The target is 3R-hydroxymyristoyl ACP dehydrase from Bacillales, an enzyme of bacterial fatty acid synthesis.

Target sequence: MTDKKRDAITDRLPHRYPFLMVDCITDIQEGQWAKGTKKVTGTEWYFAGEGSERTMPHTMIVEALAQLGALAAMGQGGRLGFLSSIKGAEFCGHASPGDCLFLEYTLIKARRGFVVGRGQAAVEGKVIVSVDEIMVYIFE

The binder is a helical minibinder of 84 residues, starting from this sequence: MSLEEAKARVRRVILEQLREYGLSINAEIVVLSALKFLQFGTERQLDALERGIDEIADGAGVPPEVREVLKRAIREIKEARRRQ

Computed backbone of the complex, before any changes:
Amino acid sequence: MTDKKRDAITDRLPHRYPFLMVDCITDIQEGQWAKGTKKVTGTEWYFAGEGSERTMPHTMIVEALAQLGALAAMGQGGRLGFLSSIKGAEFCGHASPGDCLFLEYTLIKARRGFVVGRGQAAVEGKVIVSVDEIMVYIFE
Amino acid sequence: MSLEEAKARVRRVILEQLREYGLSINAEIVVLSALKFLQFGTERQLDALERGIDEIADGAGVPPEVREVLKRAIREIKEARRRQ
């Protein structure tokens, strides 16, 4: 785990080389919930293959929700969590390059070594992904 | 091979697995999280991933071939870190 820095919440998110899927935290209640945004671009590393689908993979959207949740649960320091399973996922729309995802995560519980929460992502007010339970393990 | 080159190769290989296999949602989620740790995890986190990957993969239904790809990727990143 890297050392924490004293930064504003929005300053902690955009790291050039980290695997970060949340561009901004728009609102947060540490220990309870977080809201954020992700601008979908066509140059994301997960679009690297030729013939790549032009929509953000739903599982990458779930990863964005999990990262938002880890920040909510971890406070300033945010730890890298391992997304181990999900329950109650509904994938009812897509996000394309140019879209802005609006992300919401609500913490359900945090225990020693794991975090569970629920989340949803919307484009232009329409929910396109919802997940009832997102389970993340925190190693060390 | 540099650590960054190893990370890029591992990312390419794992993304191909995600595209080529019809993984269940939970298997795909696990593979994606493993990739995240390979890209951004600390040395301790990578060691923990190595110790836990079989149990986690079993629980999510990750196919054996894909699990082997993950294990090779873990070894490649650990080796690249030692050479740095």

The site on the target combines a strand running from Phe82 to Ile86, helical residues including Trp45, Thr59 and Glu63, and loops carrying Phe19, Leu80 and Phe139. The binder lays its second helix along this surface, flanked by its first and third. All structures and binding outcomes here are computational predictions, and none has been measured. Each design is made from the best so far, called the baseline, and is compared with it.

The first design, Phe37Thr+Arg44Ile, is expected to reduce affinity. Phe37, on the binder's second helix, rests against the target's Leu80, Gly81, Phe82 and Phe139, a patch that the small threonine hardly reaches. On the third helix, isoleucine gives up the salt bridge from Arg44 to the target's Glu140. Either loss could account for the result, and the starting design remains the baseline.

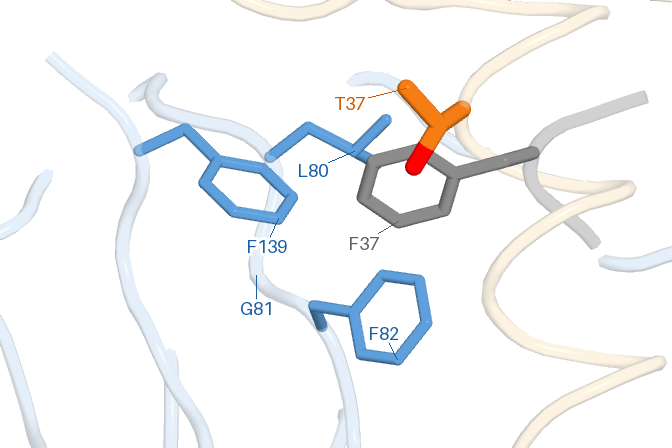
Phe37Thr beside target Leu80, Gly81, Phe82 and Phe139, with the old side chain gray, the new one orange and target residues blue. In every panel, a dashed line is a polar contact in that particular model; the text goes by what most predictions agree on, which may be fewer bonds.

Glu4Pro+Gly52Asn ranks higher and becomes the baseline. Position 4, early in the first helix, has no lasting contact with the target in either form. Asn52, on the third helix, just brushes the target's Phe139, and nearby Ile56 gains contact with the target's Tyr137. These modest changes do not clearly explain the gain, and neither edit can be credited alone.

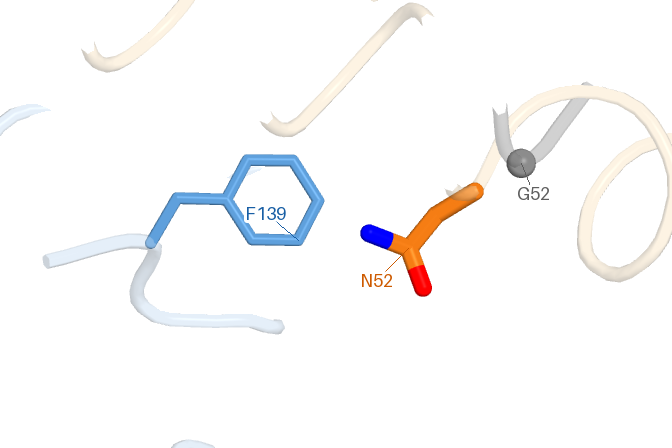
Gly52Asn beside target Phe139.

With Glu28His+Ile29Asn, predicted affinity falls sharply. Both positions lie on the second helix, and His28 keeps the hydrogen bond that Glu28 makes to the target's Thr59. Ile29, however, fits among the target's Thr59, Leu83 and Ile86, whereas asparagine retains only Leu83. The binder's Asn26 also loses its hydrogen bond to the backbone of Ile86. A polar group in this largely hydrophobic spot is the likelier cause, though the edits are not separated.

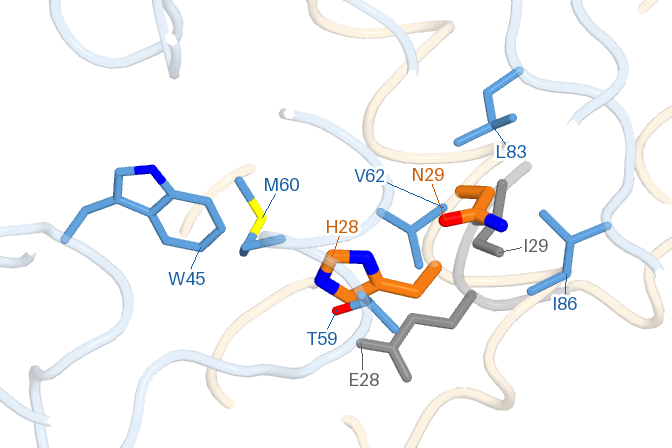
Ile29Asn and Glu28His with target Trp45, Thr59, Met60, Val62, Leu83 and Ile86.

Arg12Lys+Phe40Arg leaves the ranking about unchanged and is not kept. Position 12, on the first helix, stays clear of the target. In the baseline, Phe40 of the second helix lies against the target's Pro14, His15 and Tyr17, while arginine touches Arg16 instead. That so different a residue is tolerated suggests this loop does not need an aromatic partner.

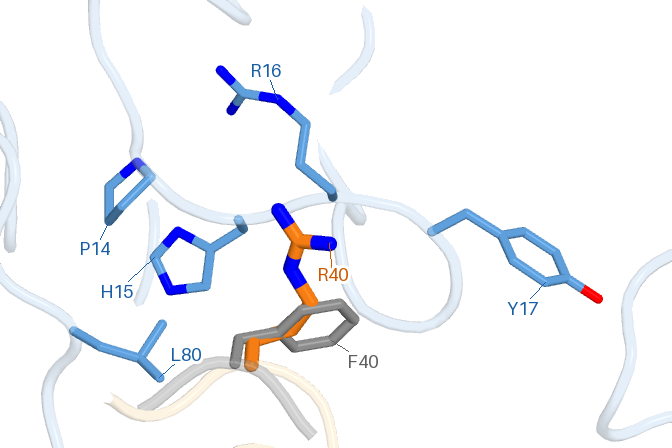
Phe40Arg with target Pro14, His15, Arg16, Tyr17 and Leu80.

Ala34Ser also ranks about level, so the baseline stands. Alanine on the second helix touches the target's Phe82, and the more polar serine only grazes it. This small contact seems to contribute little.

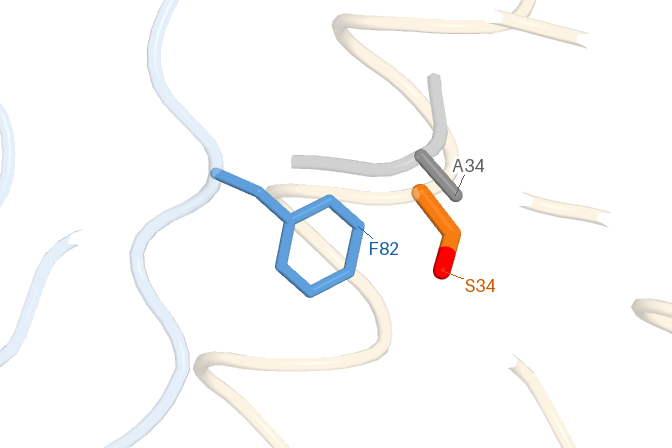
Ala34Ser beside target Phe82.

The design Arg19Gln+Phe37Tyr ranks lower. Neither residue at position 19, on the first helix, holds a steady contact here. Tyr37 keeps the partners of phenylalanine and adds a hydrogen bond to the backbone of the target's Leu80, while the binder's Arg44 slips off the target's Glu140. The new bond is not enough to make the pair an improvement.

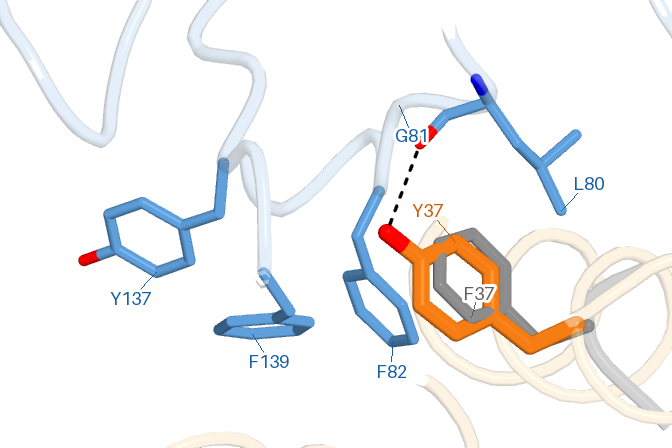
Phe37Tyr with target Leu80, Gly81, Phe82, Tyr137 and Phe139.

Phe37Met on its own is expected to reduce affinity. Methionine still reaches the target's Leu80, Phe82 and Phe139 but loses Gly81. Being hydrophobic is apparently not sufficient here. A flat, rigid ring probably covers the glycine and meets the neighboring aromatics better than a flexible chain can.

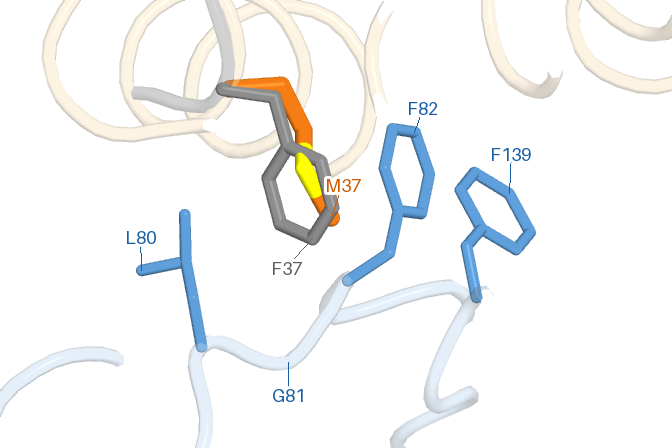
Phe37Met with target Leu80, Gly81, Phe82 and Phe139.

Phe37Tyr, now alone, ranks lower, so this edit is unfavorable even with Arg19 in place. The ring again keeps its contacts and the hydrogen bond to the target's Leu80 backbone appears again. A hydroxyl must shed water to enter an interface, and one plausible reading is that the new bond does not repay that cost. Phenylalanine stays.

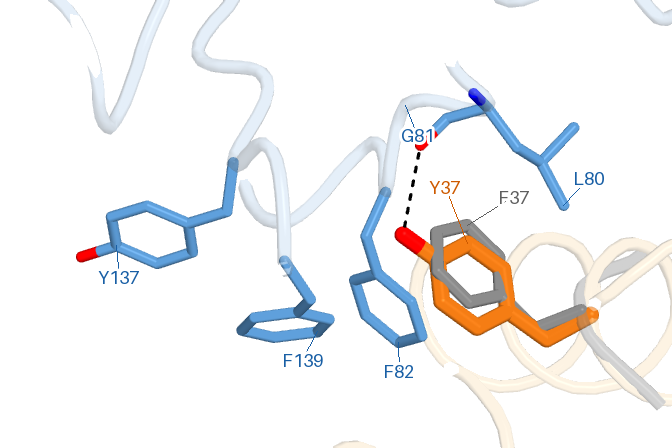
Phe37Tyr amid target Leu80, Gly81, Phe82, Tyr137 and Phe139.

Lys36Glu+Phe37Trp is expected to reduce affinity greatly. Lys36, on the second helix, forms a salt bridge with the target's Glu63, donates a hydrogen bond to the backbone of Gly81 and touches Leu80. Glutamate loses these interactions and brings a negative charge close to Glu63. Trp37 keeps the same partners as phenylalanine, so charge repulsion is the more evident problem, although the larger ring may add to it.

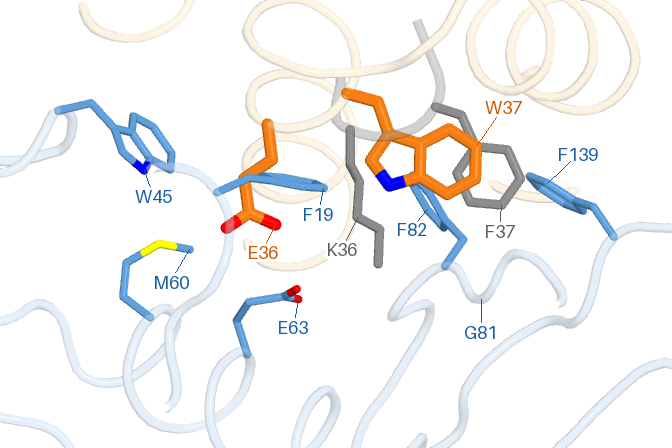
Lys36Glu and Phe37Trp with target Phe19, Trp45, Met60, Glu63, Gly81, Phe82 and Phe139.

Val30Tyr+Arg44Lys falls below the baseline in rank. Val30, on the second helix, touches both Phe82 and Ser84 of the target strand, but tyrosine keeps only Phe82. Lys44 meets the target's Glu140 much as arginine does in this baseline. The contacts hint that a compact residue suits position 30, without excluding a cost from the lysine.

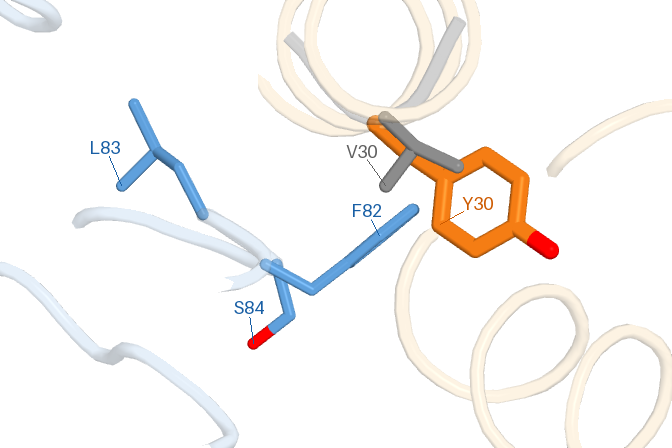
Val30Tyr beside target Phe82, Leu83 and Ser84.

Glu16Met makes no appreciable difference to predicted affinity and is not carried forward. Neither side chain at this first-helix position engages the target consistently, so the added hydrophobic surface has no evident partner. The binder's Ile56 loses contact with the target's Tyr137 at no apparent cost.

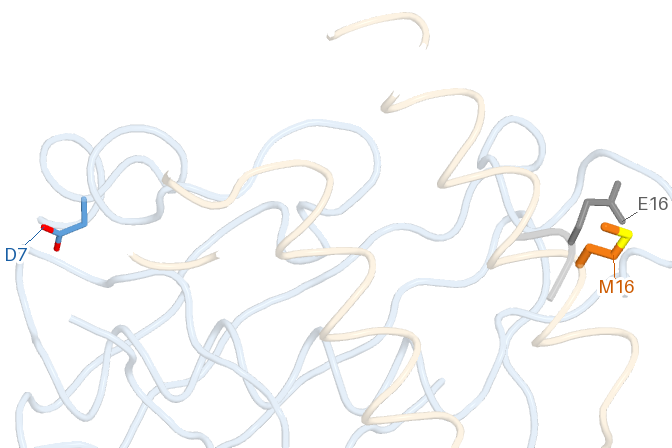
Glu16Met with target Asp7.

Arg19Ile+Leu49Phe ranks lower. Position 19 again has no stable contact before or after, and on the third helix Phe49 meets the target's Phe82 just as leucine does. The contacts leave the decline unexplained. The larger ring might crowd the binder's own helices, or the β-branched isoleucine might suit a helix less well than arginine.

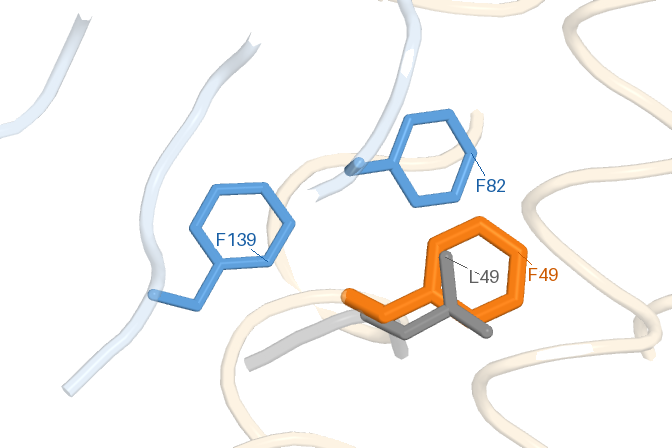
Leu49Phe with target Phe82 and Phe139.

Phe40Leu is expected to enhance affinity, and it becomes the new baseline. Leucine keeps contact with the target's His15, leaves Pro14 and Tyr17, and picks up Arg16 and Leu80. The first helix also settles differently: the binder's Arg11 now touches the target's Pro18 and Trp45, and Leu15 moves from Trp45 to Tyr46. Since arginine at position 40 brought no gain, the benefit probably comes from a compact hydrophobic side chain fitting between the target's loops, beyond simply removing the ring.

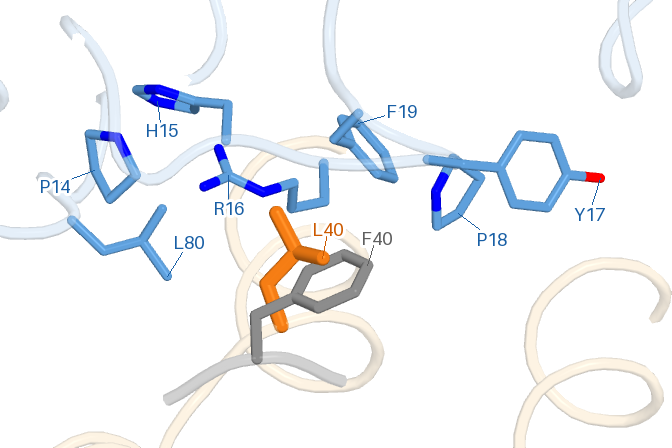
Phe40Leu with target Pro14, His15, Arg16, Tyr17, Pro18, Phe19 and Leu80.

Against this baseline, Ile29His+Arg51His ranks lower. Position 51, on the third helix, remains out of contact. His29 touches the same target residues as isoleucine, namely Thr59, Val62, Leu83 and Ile86, but sets a polar ring among mostly nonpolar groups. That echoes the earlier asparagine and suggests a preference for an aliphatic residue. The binder's Arg19, which in this baseline forms a salt bridge with the target's Glu50 and a hydrogen bond to the backbone of Ala48, also loses both.

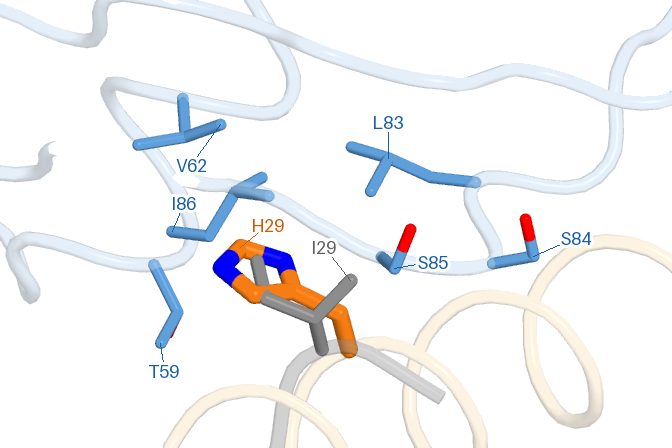
Ile29His with target Thr59, Val62, Leu83, Ser84, Ser85 and Ile86.

The single edit Gln45Phe is expected to reduce affinity. Glutamine on the third helix only skims the target's Leu80, while phenylalanine sits firmly against it. The added contact does not explain the outcome, and it shows that touching more of the target need not improve a design.

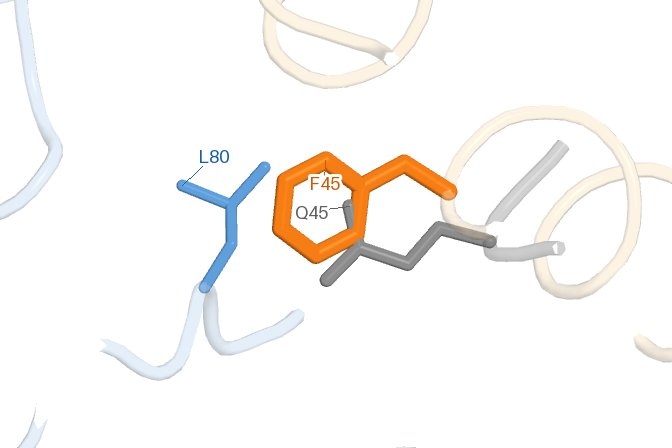
Gln45Phe beside target Leu80.

Arg11Leu+Gln45Phe ranks far lower. On the first helix, Leu11 keeps arginine's contacts with the target's Pro18 and Trp45 and adds Phe19, while Phe45 reaches Leu80, Phe139 and Glu140. However, the binder's Leu15 leaves the target's Tyr46, and Arg19 loses its hydrogen bonds to the backbone of Tyr46 and Ala48. The drop is larger than with Gln45Phe alone, which suggests that Arg11Leu adds a penalty, perhaps by shifting the first helix.

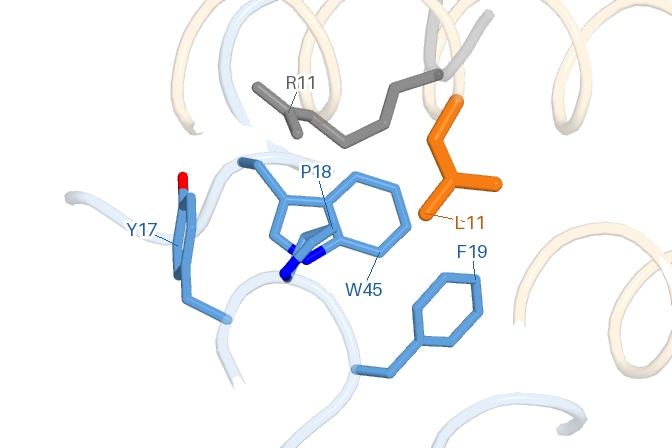
Arg11Leu with target Tyr17, Pro18, Phe19 and Trp45.

Lys36Arg+Gln39Met is expected to reduce affinity by a large margin. Arg36 preserves the salt bridge to the target's Glu63 and the hydrogen bond to Gly81 but no longer touches Leu80. A turn along the second helix, Met39 keeps glutamine's contact with the target's Phe19 and loses Pro18. The first helix also gives up contacts with the target's Trp45 and Tyr46. Positive charge at position 36 thus does not guarantee a good design. The broader tip of arginine may fit poorly, though Met39 could share the responsibility.

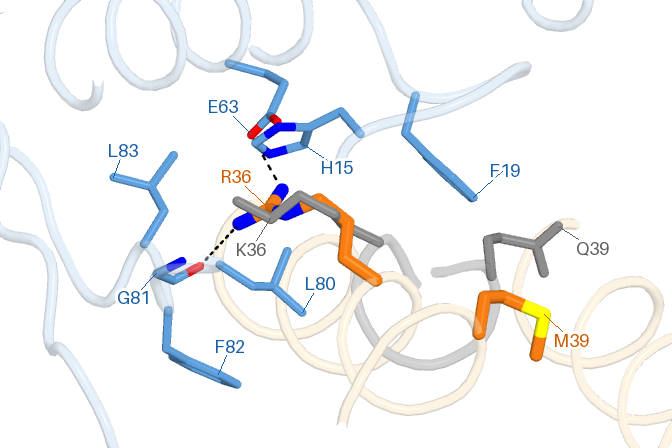
Lys36Arg and Gln39Met with target His15, Phe19, Glu63, Leu80, Gly81, Phe82 and Leu83.

The best design overall carries Glu4Pro+Gly52Asn+Phe40Leu. It ranks higher than the starting design, and its interface is predicted with confidence.

Final sequence: MSLPEAKARVRRVILEQLREYGLSINAEIVVLSALKFLQLGTERQLDALERNIDEIADGAGVPPEVREVLKRAIREIKEARRRQ

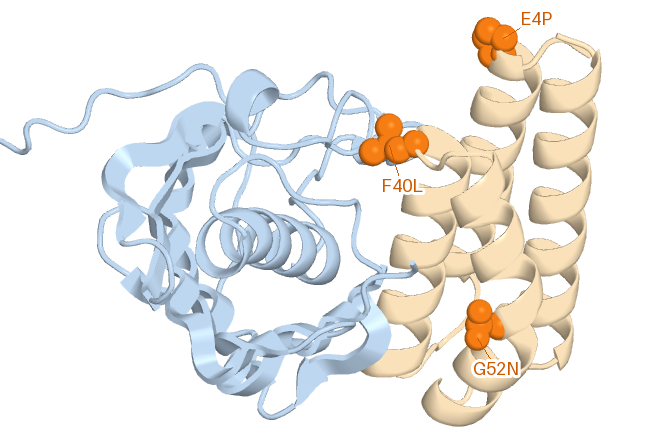
The final complex, with the target pale blue, the binder pale orange and side chains that differ from the start as orange spheres.

For this target, the predictions favor a binder whose second helix carries the interface with closely fitted side chains. The clearest preference is phenylalanine at binder position 37, against the target's Leu80, Gly81, Phe82 and Phe139, where methionine and tyrosine each rank lower. Leucine is preferred at position 40, between the target's His15, Arg16 and Leu80. Paired edits also point to lysine at 36 for the target's Glu63 and Gly81, isoleucine at 29 for the hydrophobic patch around Leu83 and Ile86, and a compact valine at 30. The binder's Asn26 and Ser33 hydrogen-bond to the backbone of the target strand in the final model, although neither is tested by an edit.

On the flanking helices, the predictions favor keeping the binder's Arg11 near the target's Pro18 and Trp45, with Arg19 reaching Glu50 and the backbone beside it. Pro4 and Asn52 are favored as a pair, for reasons that remain unclear. The changes to avoid are a negative charge facing the target's Glu63, polar residues at binder position 29 and phenylalanine at 45, with bulky rings at 30 and 49 also suspect. An extra hydrogen bond or hydrophobic contact is not in itself a reason to expect higher affinity at this site.